# A minibinder against the helical face of a TetR family domain

The binder covered a largely helical surface of a TetR family transcriptional regulator C-terminal domain-containing protein from Sphingomonadaceae. Leucines and phenylalanines formed a nonpolar strip there, bordered by arginines and a glutamate. Nothing was tested at the bench: all structures and changes in binding were computed.

Target sequence: MLIVLCLDDIRGKRTTRLFSELWALANHSDFVADRVRIFYQRVHDYIGEYVALLNPALSPDEVHTVALFISASMEGTTPFAGYEKPWAHKMPALTALAAKSLVELAKTVTSRDIAGLPARLD

Starting binder, 91 residues: MSDRELLRRAVREFMRELREAGIGSPRLFEMLEENPAEYMGMINEILYGDRPRVREAMARIRDADPEERYRLLAEAARVVAEEVRRYRERQ

Initially, the binder's third helix laid Met42, Ile43, Ile46 and Leu47 along the strip, which included target Leu18, Phe19, Leu22 and Phe39. Binder Ile23, Tyr48, Val84 and Tyr87 gathered around target Phe31. Each mutant was made from, and compared with, the best design so far.

## The third helix and its surroundings

Together, I23L, I43V, L47W and G49A were predicted to diminish affinity. Binder Trp47 added contacts with target Phe31 and Val32, and Ala49 met target Arg42, but the shorter Val43 drew back from target Leu18. Leu23 stayed against target Phe31. Looser packing or crowding by the indole may have outweighed the gains.

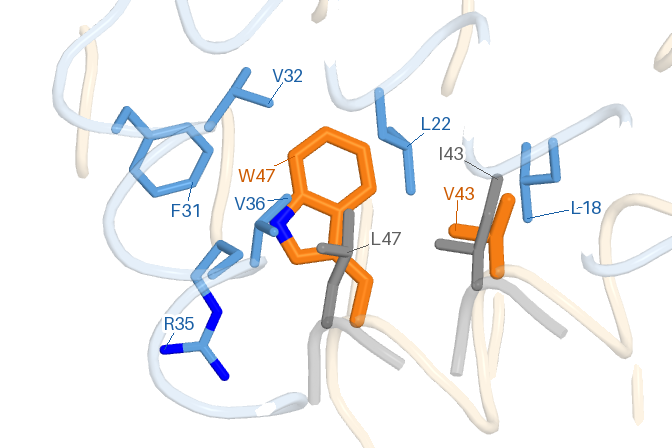
L47W and I43V near target Leu18, Leu22, Phe31 and Arg35, with old side chains gray, new ones orange and target residues blue. Here and below, any dashes link polar atoms that lie close in one sampled model; only those that persist from model to model count as bonds in the text.

The binder bearing L47M was modelled to engage the target about as tightly as the best design so far, still the starting sequence. Methionine retained contact with target Leu22 and Arg35 and reached Val32, although the backbone hydrogen bond to Arg35 disappeared. A flexible nonpolar chain apparently served as well as leucine.

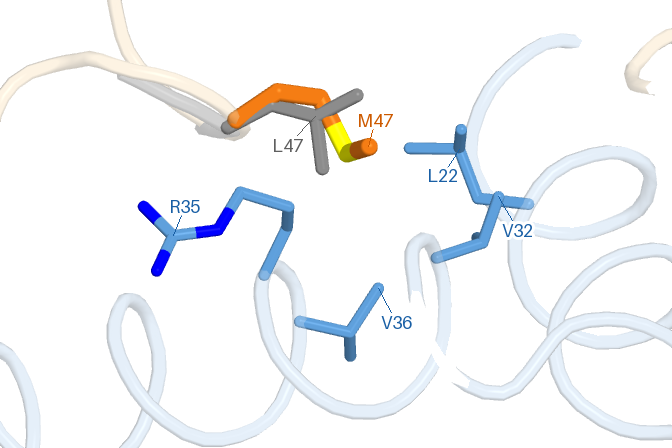
L47M beside target Leu22, Val32, Arg35 and Val36.

Judged against the same design, R51Q conferred essentially no change in predicted binding. Binder Arg51 had placed a positive charge near target Arg35, whereas glutamine made no lasting contact. The repulsion was perhaps weak, as it can be between mobile, solvated side chains.

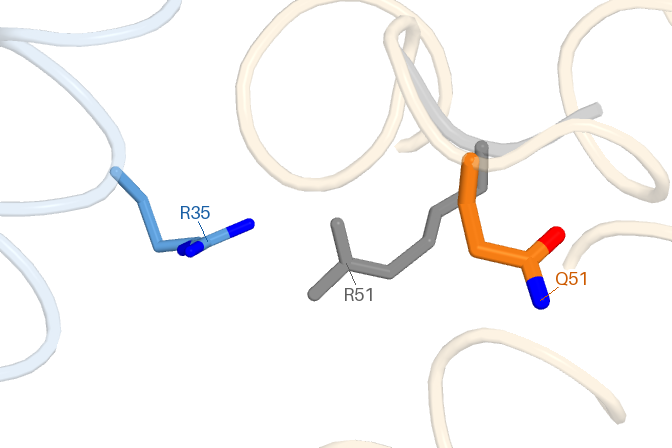
R51Q near target Arg35.

Where S25T, E34Q, M42G and I46M were made, computed affinity slipped. Binder Thr25 preserved the hydrogen bond to target Glu21, and Met46 extended its packing to target Leu18. However, Gln34 gave up the salt bridge to target Arg17, and Gly42 largely vacated the space against target Arg14, Thr15 and Leu18. Either loss could have contributed, as could glycine's tendency to destabilize helices.

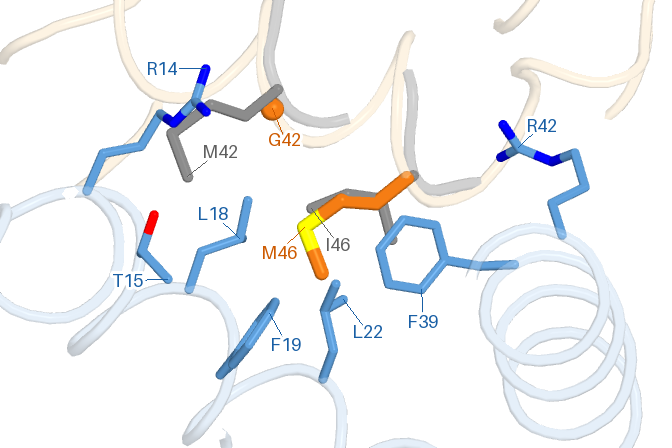
I46M and M42G near target Arg14, Leu18, Phe19, Leu22 and Phe39.

Y48F was predicted to enhance affinity, and it was carried forward. Both rings rested against target Phe31, so the contacts did not explain the gain. Removing the hydroxyl may have avoided the cost of partly burying a polar group beside a hydrophobic ring.

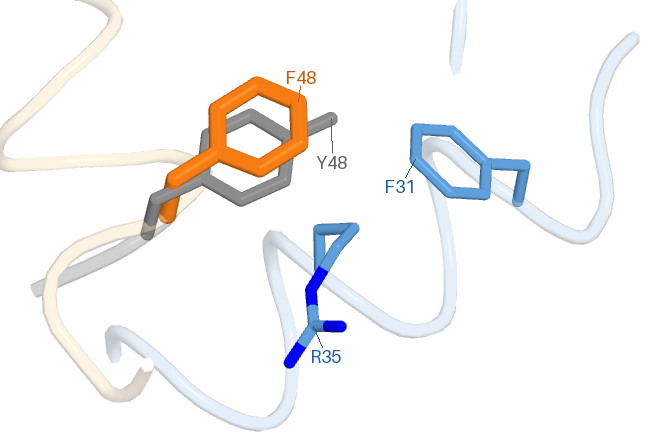
Y48F beside target Phe31 and Arg35.

The binder bearing E38N and N44L was predicted to hold the target more tightly, and both edits were retained. Binder Asn38 still lay against target Arg14 but no longer formed a salt bridge, and position 44 made no persistent contact before or after. The interface offered no evident explanation, although leucine favors helices more than asparagine does and might have steadied the binder.

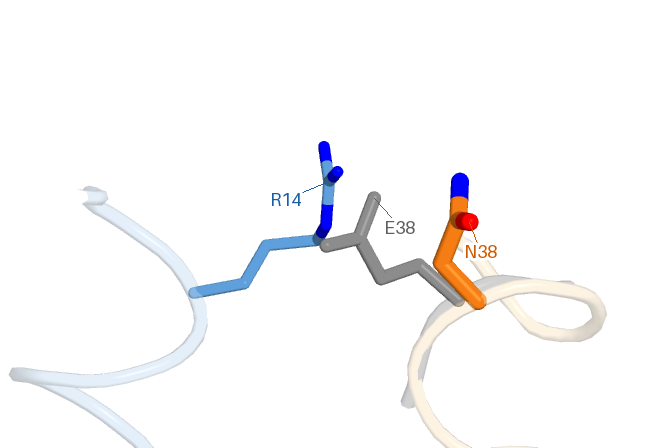
E38N beside target Arg14.

Relative to this new best design, L47S conferred diminished binding in the model. Serine kept the backbone hydrogen bond to target Arg35, but neither it nor binder Ile46 now packed against target Leu22. Given the tolerance of methionine, position 47 appeared to need enough nonpolar bulk to cover that leucine.

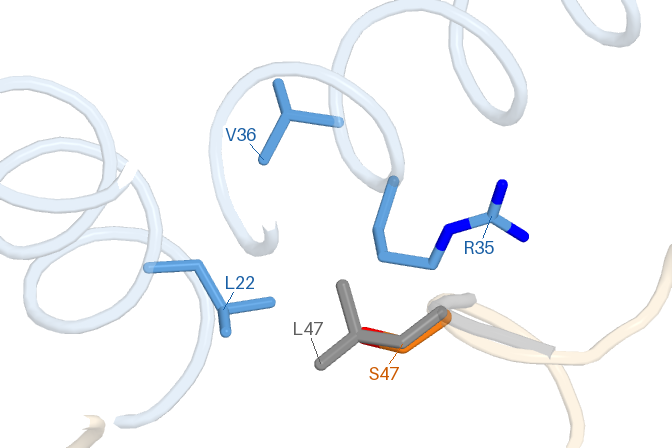
L47S near target Leu22, Arg35 and Val36.

## The charged rim and positions beyond it

With E5D, predicted affinity was preserved. This position in the binder's first helix had no regular contact with the target in either form, and the edit shortened the side chain without altering its charge.

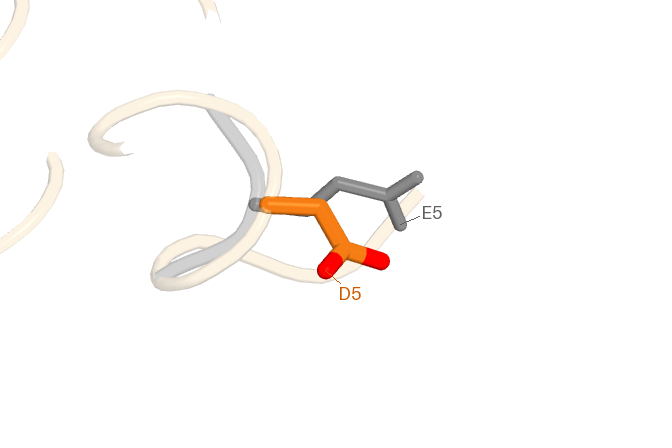
E5D, with no target residue close enough to be drawn.

The combination of E20R, N38E, A59E and D65S left computed affinity about intact. Only binder position 38 touched the target, and the restored glutamate leaned on target Arg14 without recovering its salt bridge. This hinted that Asn38 was not essential to the earlier gain, though the accompanying edits could have masked an effect.

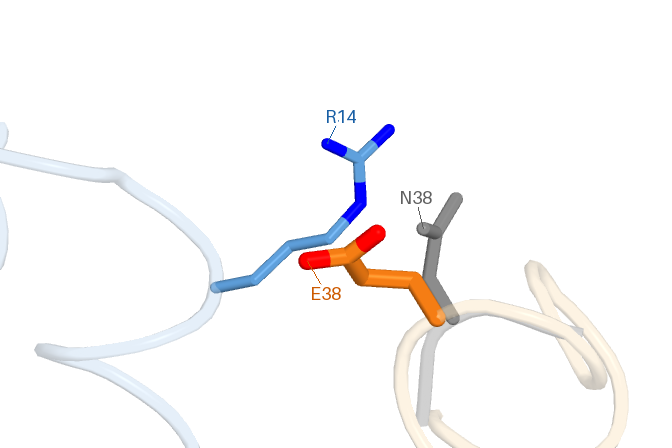
N38E beside target Arg14.

The mutant bearing R27E and L47M was expected to bind about as tightly as the best design so far. Binder Glu27 and Glu30 both formed salt bridges with target Arg17, while Met47 again reached target Val32 and binder Ile46 lost touch with target Leu22. The new ion pairs brought no net benefit, possibly because exposed charges are already well satisfied by water.

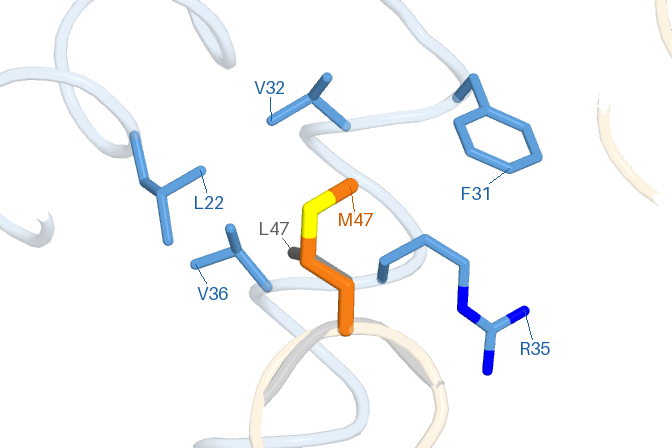
L47M among target Leu22, Phe31, Val32, Arg35 and Val36.

Judged against the best design so far, L28H with E45Q conferred greatly diminished predicted binding. Binder Leu28 had rested against target Leu25; histidine instead met target Leu18, Glu21 and Leu22, hydrogen bonding to the Leu18 backbone. Gln45 made a backbone hydrogen bond with target Arg42. Meanwhile, binder Met31, Tyr39 and Ile46 lost their respective contacts with target Glu21, Leu18 and Leu22. The polar ring may have disturbed the surrounding packing, but it was not tested alone.

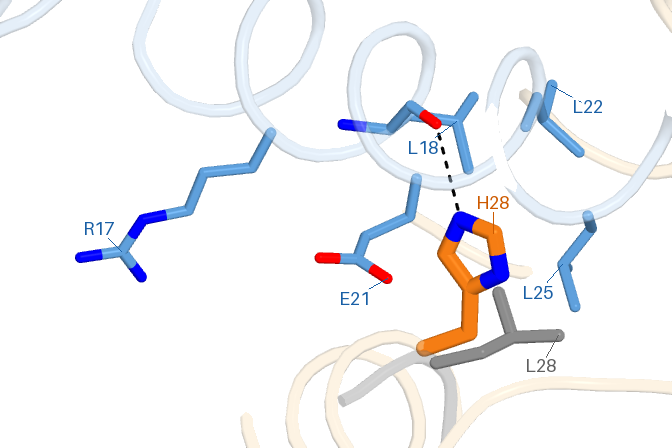
L28H near target Leu18, Glu21, Leu22 and Leu25.

Where E5D, L6R, N35D and A57L were introduced, predicted affinity climbed, and all four were carried forward. Binder Asn35 had only grazed target Arg14, whereas aspartate formed a salt bridge with it. The other edited positions stayed clear of the target, and E5D alone had been neutral. The new charge pair was a plausible cause, although Arg6 or Leu57 could have acted through the binder's fold.

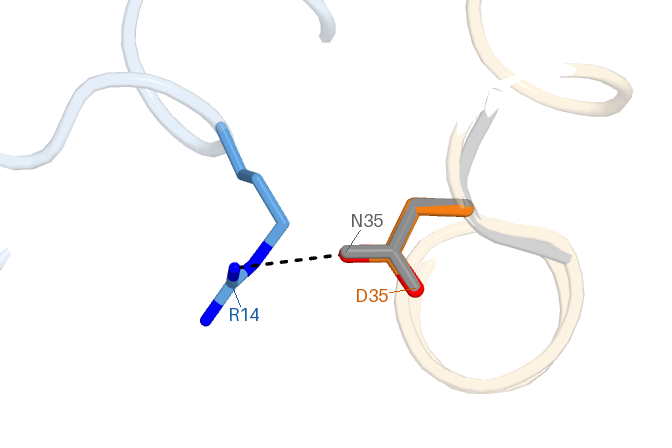
N35D beside target Arg14.

## The nonpolar strip and its flanking loops

Together, I23L, Y39V, I46A and Y87R were predicted to diminish affinity sharply. Binder Tyr39 had contacted target Arg14 and Leu18 and hydrogen bonded to Arg17; valine merely brushed Arg14. Ala46 still reached target Phe19 and Phe39 but not Leu22. Leu23 and Arg87 remained against target Phe31, the latter replacing an aromatic neighbor with a charged one. Thinner coverage of the strip probably contributed to the loss.

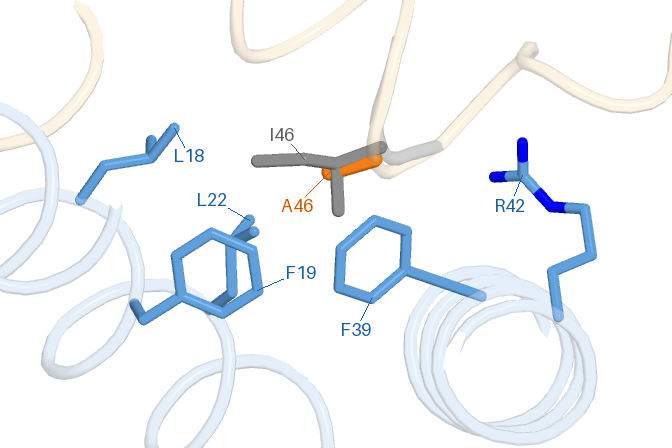
I46A near target Leu18, Phe19, Leu22 and Phe39.

The binder bearing I23F engaged the target less tightly in the model. Phenylalanine kept isoleucine's contact with target Phe31 and added Ser29 and Val32, so no lost contact accounted for the result. The larger ring may have fitted poorly among the binder residues already surrounding target Phe31.

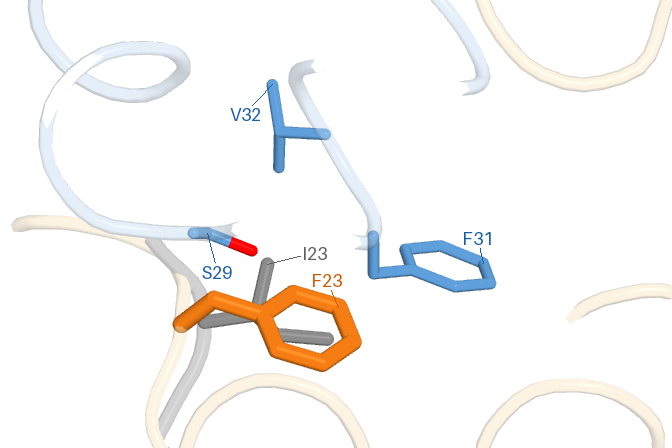
I23F beside target Ser29, Phe31 and Val32.

Compared with the best design so far, D35T with I46L conferred weaker predicted binding. Binder Thr35 could not sustain the salt bridge to target Arg14, and binder Tyr39 lost its hydrogen bond to target Arg17. Leu46 kept isoleucine's partners and added target Leu18, while binder Glu45 paired with target Arg42. The result was consistent with a useful role for Asp35, though leucine's different branching might also have mattered.

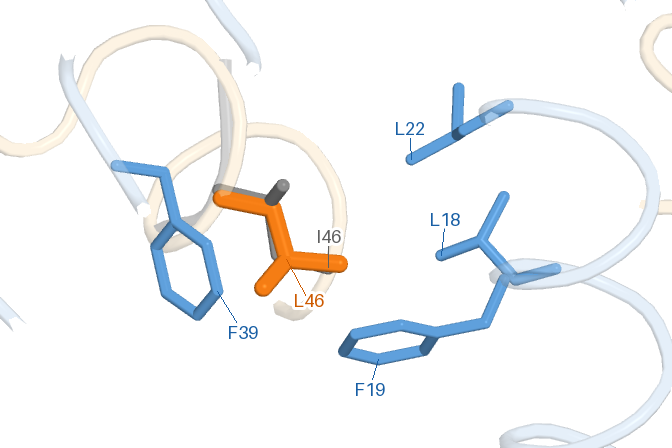
I46L among target Leu18, Phe19, Leu22 and Phe39.

Where G24S and L28V were made, computed affinity was roughly preserved. Binder Ser24, like glycine, only skimmed target Leu25. Val28 settled against target Leu18 and Glu21, which leucine had touched lightly in the best design so far, while binder Met31 lost contact with target Glu21. A small nonpolar residue thus seemed acceptable at position 28.

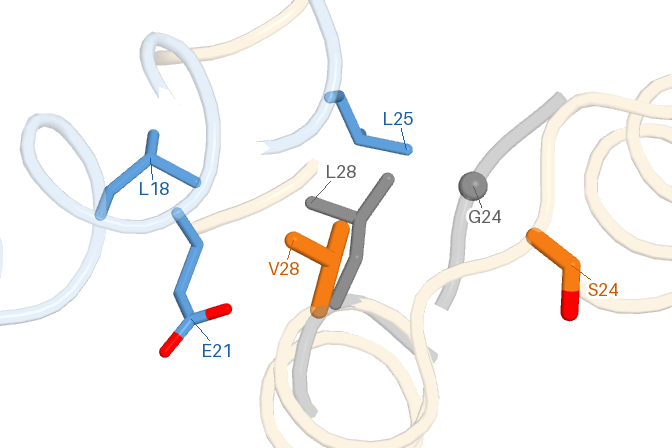
L28V and G24S near target Leu18, Glu21 and Leu25.

The set I23V, I43E, I46M and L47F was predicted to reduce affinity severely. Binder Val23 stayed against target Phe31, and Met46 and Phe47 kept their predecessors' partners while adding target Val36 and Val32, respectively. Glu43, however, replaced isoleucine's packing against target Leu18 with glancing contacts to Leu18 and Leu22. A carboxylate beside these leucines would be costly to desolvate, making it a likely but unisolated cause.

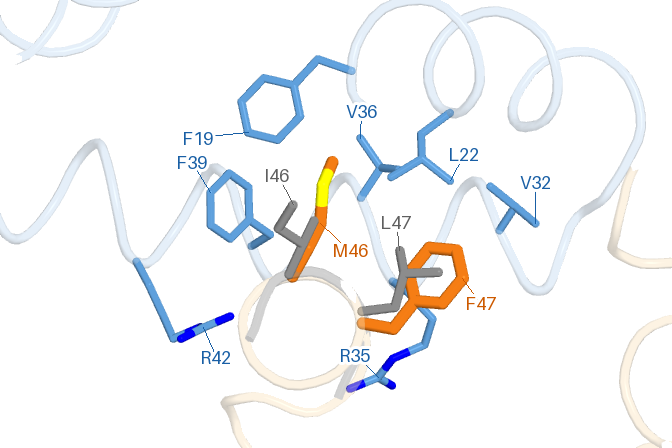
I46M and L47F near target Phe19, Leu22, Val32, Arg35 and Phe39.

The binder bearing S25I, E34Y, Y39D and R51Q was modelled to engage the target far less tightly. Binder Ile25 traded the hydrogen bond to target Glu21 for packing against Leu25 and Val32, and Tyr34 forfeited the salt bridge to target Arg17. Asp39 paired with target Arg14 but abandoned Leu18 and Arg17, and binder Arg27 lost its salt bridge to target Glu21. Since R51Q had been neutral alone, the other edits probably caused the decline.

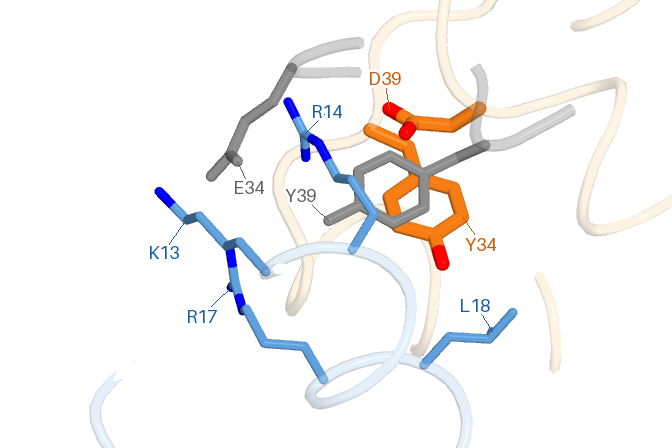
Y39D and E34Y near target Lys13, Arg14, Arg17 and Leu18.

## The interface as a whole

The best design overall carried E5D, L6R, N35D, E38N, N44L, Y48F and A57L. Its predicted binding was far better than that of the starting design, and its interface was modelled with confidence.

Final sequence: MSDRDRLRRAVREFMRELREAGIGSPRLFEMLEEDPANYMGMILEILFGDRPRVRELMARIRDADPEERYRLLAEAARVVAEEVRRYRERQ

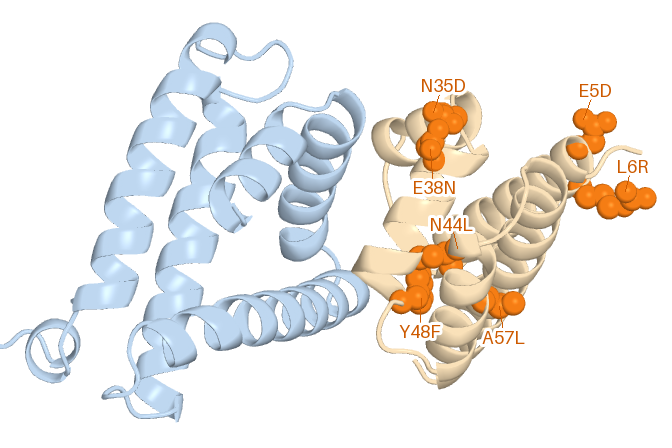
The final complex, with the target pale blue, the binder pale orange and side chains that differ from the start shown as orange spheres.

The predictions favored continuous nonpolar cover of target Leu18, Phe19, Leu22 and Phe39, supplied by binder Tyr39, Met42, Ile43, Ile46 and Leu47. Single edits showed that position 47 accepted methionine but suffered with serine; evidence for the others came from combined edits. Around target Phe31, the predictions preferred phenylalanine to tyrosine at binder position 48, and isoleucine to phenylalanine at position 23.

At the rim, the favored design set binder Asp35 against target Arg14, Glu34 against Arg17, and Ser25 and Arg27 against Glu21. Binder Asp50 paired with target Arg35 but was never varied. The predictions argued against shrinking the side chains over the strip or placing polar groups within it, as in the mutants containing His28, Asp39 or Glu43. Additional contacts or salt bridges were no guarantee of better predicted binding, particularly when existing packing was lost.